Target, a bacterial HNH endonuclease: MNNTNFCPLCKRPLPEKPSKHHLIPRTFKGKDVVLLHRVCHRQIHATFTERELLNYYNTIEHILESENIQKFLKWIKDKPPDFHVRTRNTSVKKNKG

Starting nanobody, numbered sequentially rather than by an antibody scheme: QVQLVESGGGLVQPGGSLRLSCAASGFSLEFFDMGWFRQDPGKEREFVAALIGLTGSTAYADSVKGRFTISRDNAKNTLYLQMNNPKPEDTAVYYCARDYIFRDLSSPENYAYWGQGTQVTVSS

Structure prediction before any mutation:
Amino acid sequence: MNNTNFCPLCKRPLPEKPSKHHLIPRTFKGKDVVLLHRVCHRQIHATFTERELLNYYNTIEHILESENIQKFLKWIKDKPPDFHVRTRNTSVKKNKG
Amino acid sequence: QVQLVESGGGLVQPGGSLRLSCAASGFSLEFFDMGWFRQDPGKEREFVAALIGLTGSTAYADSVKGRFTISRDNAKNTLYLQMNNPKPEDTAVYYCARDYIFRDLSSPENYAYWGQGTQVTVSS
């Protein structure tokens, strides 16, 4: 069962230009990436600070333990693979960390 | 603590049926990808079936398609393997496992947590 064309978070098929997420934040020299939908990638950064990503949420497995992530996944699982949520507050993520 | 405890193994006649259970604790089974594997002594673990937690999508080894069914009950936090029409070659220790790398669910290397196993013996 080959899952390379699927988002490891929401399990929907990936788009042609998926978003790259560094499992260990780039600020801390992380090099391992997973490919996600943009909306899934945004949800991770909306849920966890960079310090939290470094210290525990540095695998998809650990990210999936979060109740916030689980609530998001119940909502997104039935959306089309190209579903996009417009957001106007990208600067809020800088203030979480 | 993540724990997986298999049960329901035993002796079964060819053409009969048996249902294996895997009780999960320490995590909500609904959001995690799970697999059933089996192993003969001296051999590598063989993929049997997988279930993608979020979607409920399933996959099966060719040798068990149409005979075995993977399912779950999220309220009981339990994974199942229904074994219909078992054959002598299905005799093995059966393991449930939780995926930790979403790449190839048929590869045991991608599973970090394993149960202790339950013996299934199919005899004439």

All structures and effects described here came from computation, and none was measured by experiment.

## Candidate 1: Ala59Arg

Ala59Arg changed a CDR2 residue that rested against the target's Met1. Swapped into the starting design, it was not predicted to alter binding and was not kept. Arg59 also lay against Met1, so its extra length and charge apparently found no use.

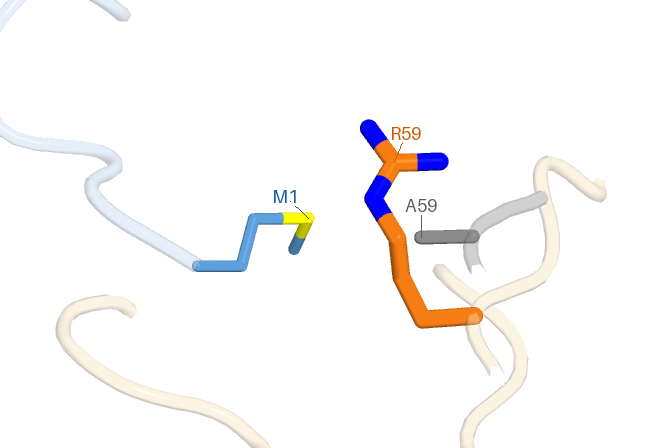
Ala59Arg beside the target's Met1, with the old side chain gray, the new one orange and the target blue. These views use one predicted model apiece and draw its polar contacts as dashes; the text counts only contacts that most of the models share.

## Candidate 2: Leu54Gly

Leu54Gly removed a CDR2 side chain that sat among the target's Cys10, Lys11, Leu73 and Lys77. By the prediction, this probably left the nanobody binding far less tightly, and the starting design remained the current lead. No reliable bound arrangement emerged. Glycine likely gave up hydrophobic packing and may have loosened the loop.

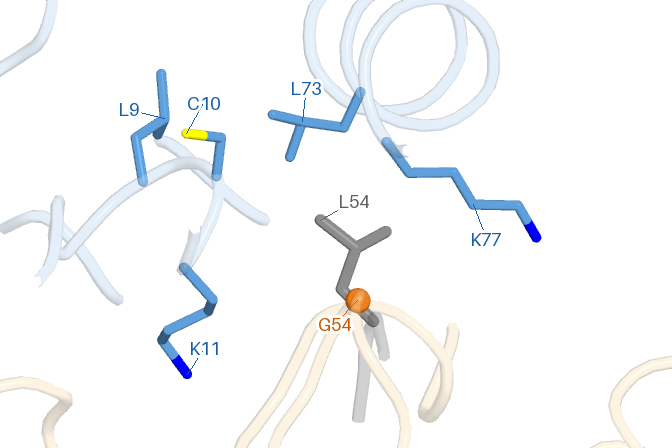
Leu54Gly among the target's Cys10, Lys11, Leu73 and Lys77.

## Candidate 3: changes in CDR2 and CDR3

Ile52Thr in CDR2 came with Asp99Leu, Arg103Gln and Tyr113Trp in CDR3. Ile52 had leaned on the target's Lys11, Arg103 had shared a backbone hydrogen bond with its Asn3, and Asp99 and Tyr113 had grazed its Glu61. The modelled complex held together far less tightly than the current lead's, and the set was dropped. The variant could not be placed with confidence, so contacts could not identify the cause.

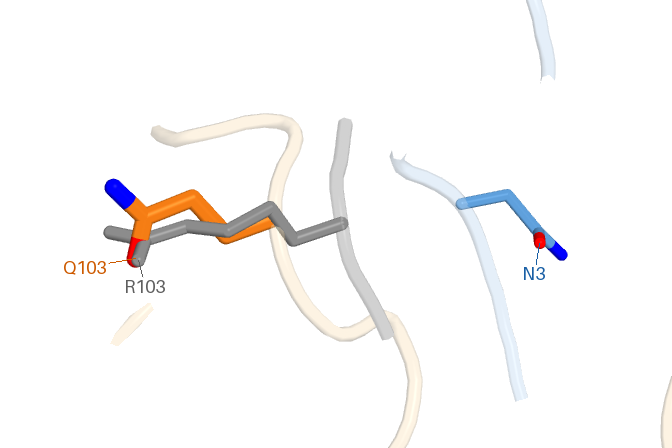
Arg103Gln beside the target's Asn3.

## Candidate 4: Ile52Thr

Ile52Thr alone shortened the CDR2 side chain lying against the target's Lys11. It was flagged as a possible no-op for predicted affinity, and Ile52 stayed. Thr52 touched the target's Met1 instead, perhaps an even trade. The previous loss therefore probably involved the CDR3 changes.

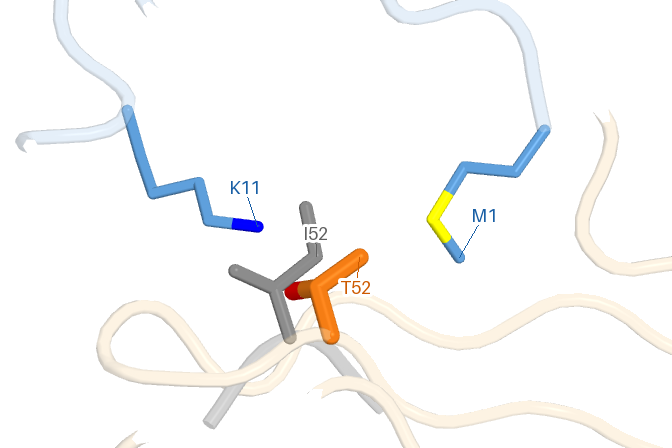
Ile52Thr with the target's Met1 and Lys11.

## Candidate 5: Phe31Leu

Next came Phe31Leu, replacing a CDR1 ring that lay on the target's helical Gln70, Leu73 and Lys74. Relative to the current lead, computed affinity was sharply lowered, and Phe31 was retained. No dependable pose was found. Leucine is also hydrophobic, which suggested that this surface needed the breadth of a flat ring.

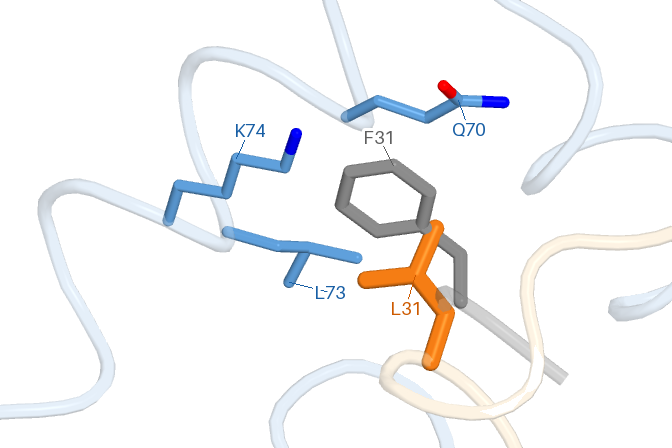
Phe31Leu with the target's Gln70, Leu73 and Lys74.

## Candidate 6: Tyr100Arg

Tyr100Arg changed a CDR3 residue in contact with the target's Glu61. With it introduced, binding was predicted to improve, and this candidate became the current lead. Arg100 still pressed against Glu61. No salt bridge appeared, but a positive charge near the carboxylate plausibly helped.

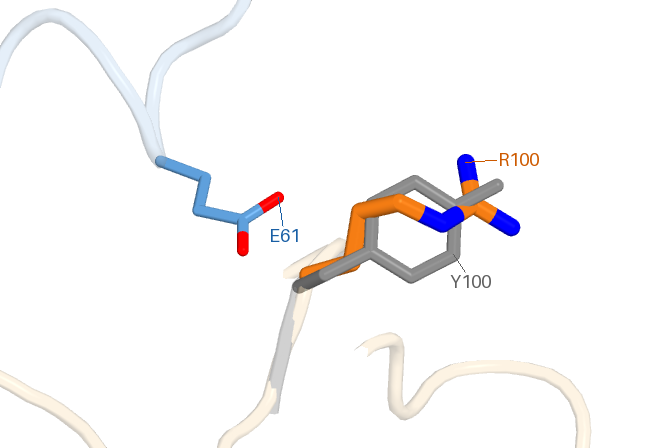
Tyr100Arg beside the target's Glu61.

## Candidate 7: changes in CDR1 and CDR3

This candidate combined Phe31His, Asp33Gln, Leu105His and Tyr113His. In CDR1, Phe31 had covered the target's Gln70, Leu73 and Lys74, and Asp33 had formed a salt bridge with its Lys11. In CDR3, Leu105 had only brushed the target's Met1 and Asn3, and Tyr113 its Glu61. Swapped into the current lead, the changes severely impaired predicted binding and were discarded. No convincing complex was obtained. Losing Phe31 was a plausible cause, given candidate 5, but its share could not be separated.

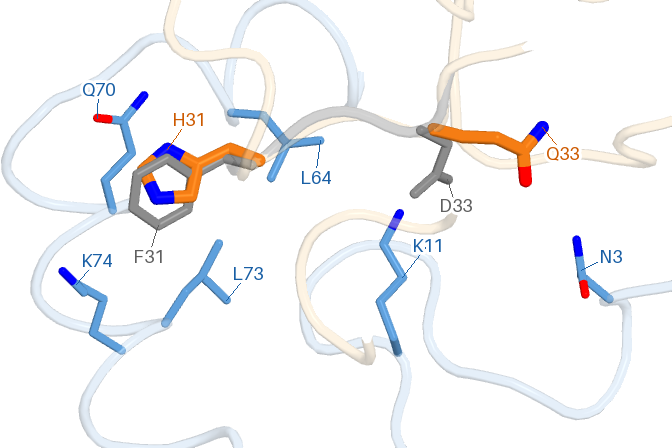
Phe31His and Asp33Gln, laid onto the earlier design's pose, near the target's Lys11, Gln70, Leu73 and Lys74.

## Candidate 8: Arg100Leu

Arg100Leu removed the positive charge from a CDR3 residue resting on the target's Glu61. As modelled, it probably left the nanobody binding less tightly, so the current lead kept arginine. Leu100 still touched Glu61, and the binder's Leu54 regained contact with the target's Lys11. With packing preserved, lost electrostatic attraction was the likely explanation.

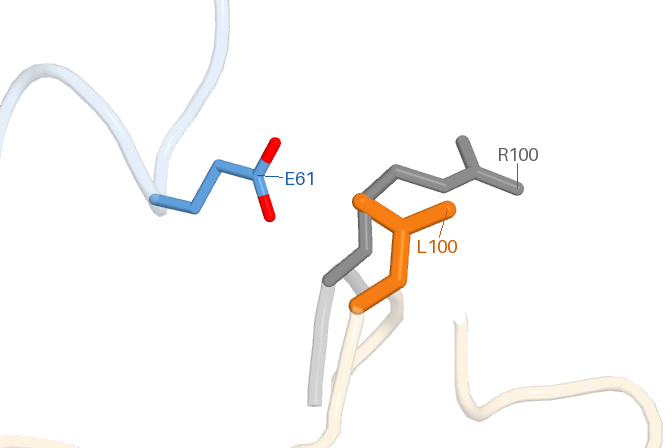
Arg100Leu beside the target's Glu61.

## Candidate 9: Leu54Ile

Leu54Ile reshaped the CDR2 side chain then touching the target's Cys10, Leu73 and Lys77. The complex was predicted to be about as tight as the current lead's, and leucine stayed. Ile54 kept Leu73 and Lys77 while exchanging Cys10 for the target's Lys11. An aliphatic side chain of equal size seemed to fill the space comparably.

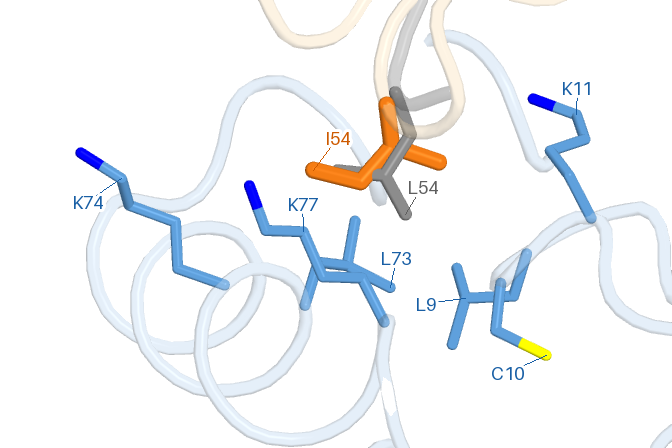
Leu54Ile among the target's Cys10, Lys11, Leu73 and Lys77.

## Candidate 10: Leu54Phe

Leu54Phe put a ring where the same leucine met the target's Cys10, Leu73 and Lys77. It was flagged for a possible large loss of predicted affinity and was not kept. Phe54 reached Leu73 and Lys77 but no longer Cys10. Together with the glycine and isoleucine results, this suggested a site suited to a medium-sized aliphatic group.

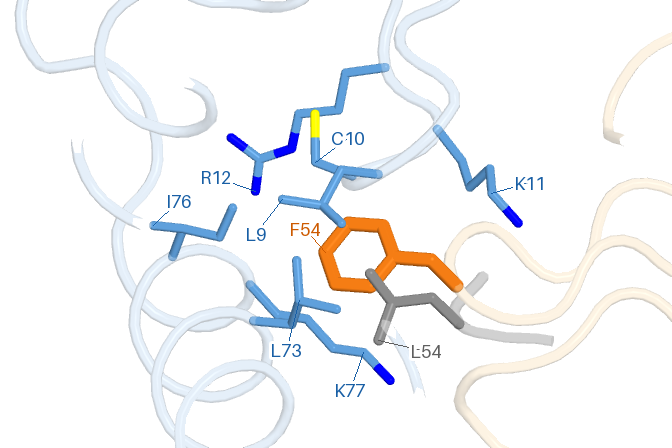
Leu54Phe with the target's Cys10, Leu73, Lys77 and their neighbors.

## Candidate 11: Asp104Thr

Asp104Thr replaced a CDR3 residue that hydrogen-bonded to the backbone of the target's Met1. Relative to the current lead, computed affinity was neither clearly raised nor lowered, and Asp104 remained. Thr104 had no persistent target contact, so the bond was probably worth little, perhaps because water could replace it.

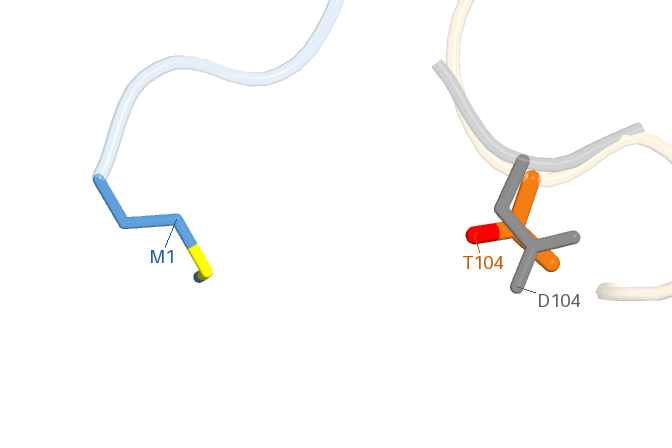
Asp104Thr beside the target's Met1.

## Candidate 12: changes across the CDRs

Asp33Thr in CDR1 and Gly53Ala in CDR2 accompanied Arg100Tyr and Ala112Arg in CDR3. Asp33 had been salt-bridged to the target's Lys11, while Gly53 had no lasting contact. Arg100 had rested on the target's Glu61, which Ala112 scarcely reached. With these changes introduced, binding was expected to improve, and all four passed into the current lead.

Arg112 lay against Glu61 and formed a salt bridge with it, while Tyr100 still touched it. Ala53 met Lys11, which Thr33 only grazed. Elsewhere, the binder's Glu30 gained a salt bridge to the target's Lys77, and the binder's Phe102 lost the target's Cys7. Arg112 may have taken over from Arg100 as a positive partner for Glu61, but no change was tested alone in this background.

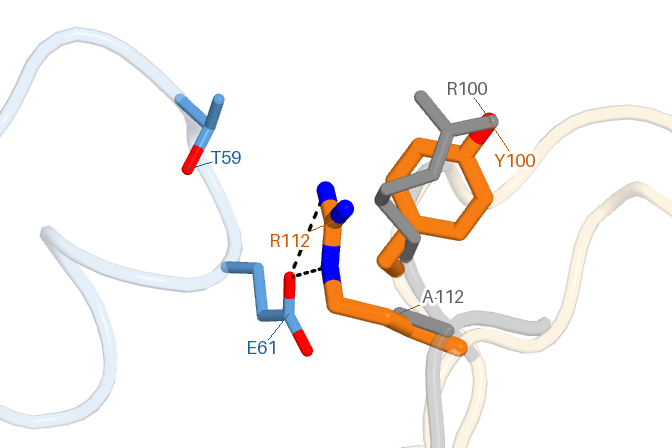
Ala112Arg and Arg100Tyr near the target's Thr59 and Glu61.

## Candidate 13: Asp99Glu

Asp99Glu lengthened a CDR3 residue that had no stable contact with the target. Swapped into the current lead, it boosted predicted binding and was carried forward. Glu99 formed a salt bridge with the target's Lys11, although the binder's Tyr100 came away from the target's Glu61. The extra methylene probably let the carboxylate reach a lysine that had lost its partner with Asp33Thr.

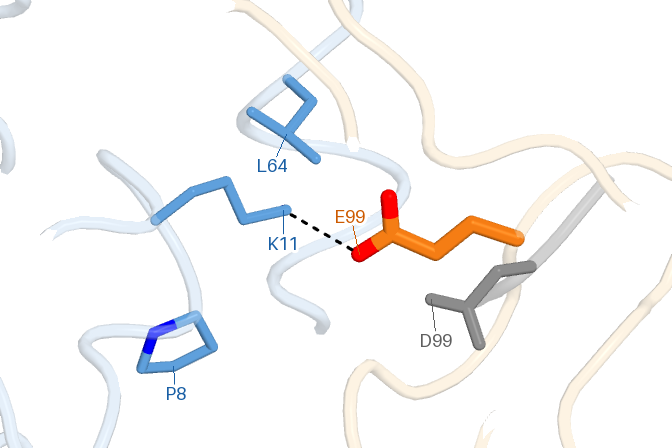
Asp99Glu with the target's Pro8, Lys11 and Leu64.

## Candidate 14: four larger side chains

Phe31Tyr, Ala53Leu, Glu99Trp and Ser106Leu spanned all three CDRs. Phe31 had lain on the target's Gln70, Leu73 and Lys74. Ala53 had touched the target's Lys11, Glu99 had paired with that lysine's charge, and Ser106 had skimmed the target's Met1. The modelled complex was far weaker than the current lead's, and nothing was kept. No trustworthy pose emerged. Crowding and the lost salt bridge were both plausible causes.

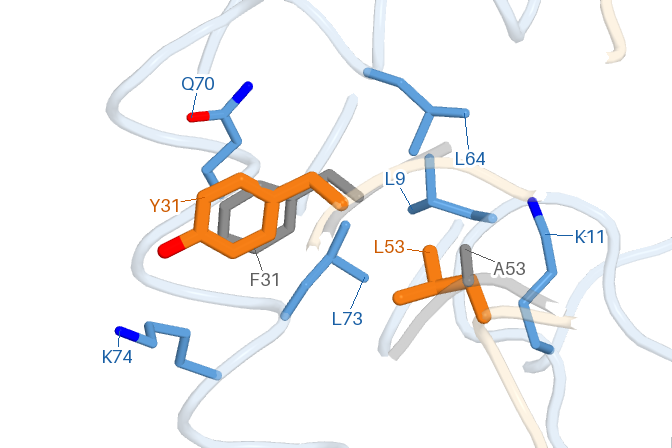
Phe31Tyr and Ala53Leu, laid onto the earlier design's pose, near the target's Lys11, Gln70, Leu73 and Lys74.

## Candidate 15: Tyr113Arg

Tyr113Arg changed a CDR3 residue in marginal contact with the target's Glu61. It was flagged as possibly neutral for predicted affinity, and the current lead stood. Arg113 formed a salt bridge with Glu61 and the binder's Tyr100 touched that residue again, but Arg112 lost both its packing and its bridge there. One arginine apparently just displaced the other.

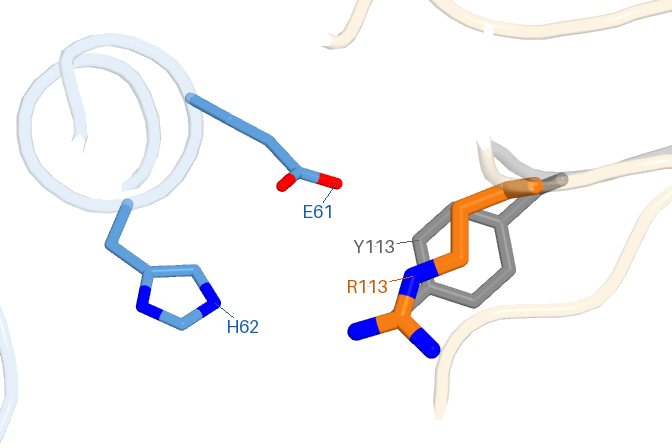
Tyr113Arg near the target's Glu61 and His62.

## Candidate 16: four changes of charge

This candidate carried Glu30Ser in CDR1, Leu54Arg in CDR2, and Glu99Tyr and Asp104Tyr in CDR3. Glu30 had been salt-bridged to the target's Lys74 and Lys77, and Glu99 to its Lys11. Leu54 had contacted the target's Cys10 and Leu73, and Asp104 had brushed its Met1 and Asn2. With the set introduced, binding was predicted to weaken greatly, so it was rejected. The binding geometry was uncertain. Removing acids and adding arginine near several target lysines probably spoiled the charge match, though no single change could be blamed.

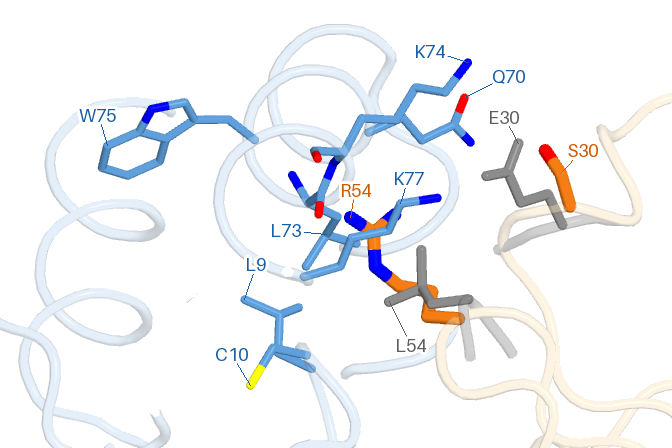
Leu54Arg and Glu30Ser, laid onto the earlier design's pose, near the target's Cys10, Leu73, Lys74 and Lys77.

## Final design and target preferences

The best design was candidate 13, which was predicted to bind far better than the start. It carried Asp33Thr, Gly53Ala, Asp99Glu and Ala112Arg, with position 100 back to tyrosine.

Final sequence: QVQLVESGGGLVQPGGSLRLSCAASGFSLEFFTMGWFRQDPGKEREFVAALIALTGSTAYADSVKGRFTISRDNAKNTLYLQMNNPKPEDTAVYYCAREYIFRDLSSPENYRYWGQGTQVTVSS

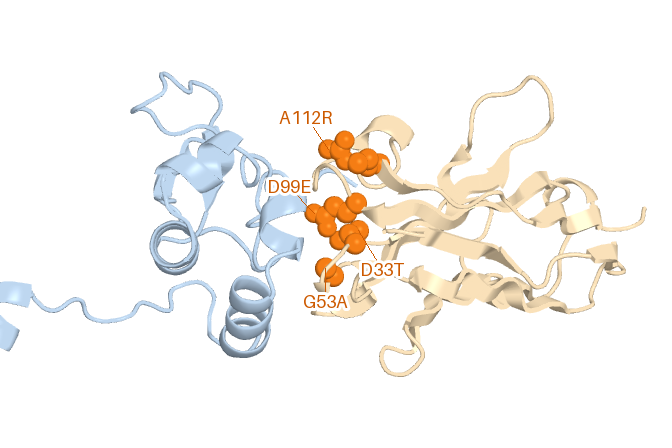
The whole final complex, with the target pale blue, the binder pale orange and side chains that differ from the start as orange spheres.

The predictions favored hydrophobic anchors on the target's helix around Leu73: phenylalanine at binder position 31, and leucine or isoleucine at 54. They also favored complementary charges, with Glu99 reaching the target's Lys11, Glu30 facing its Lys74 and Lys77, Arg112 at its Glu61, and Arg98 at its Glu61 and Glu65. The binder's Phe32 and Phe102 added packing but were never varied, while Arg103 and Leu105 held the target's N-terminus through backbone hydrogen bonds.

The predictions disfavored leucine at binder position 31, glycine or phenylalanine at 54, and combinations that altered an anchor while removing acids facing the target's lysines. A further arginine at the target's already paired Glu61 brought no predicted gain.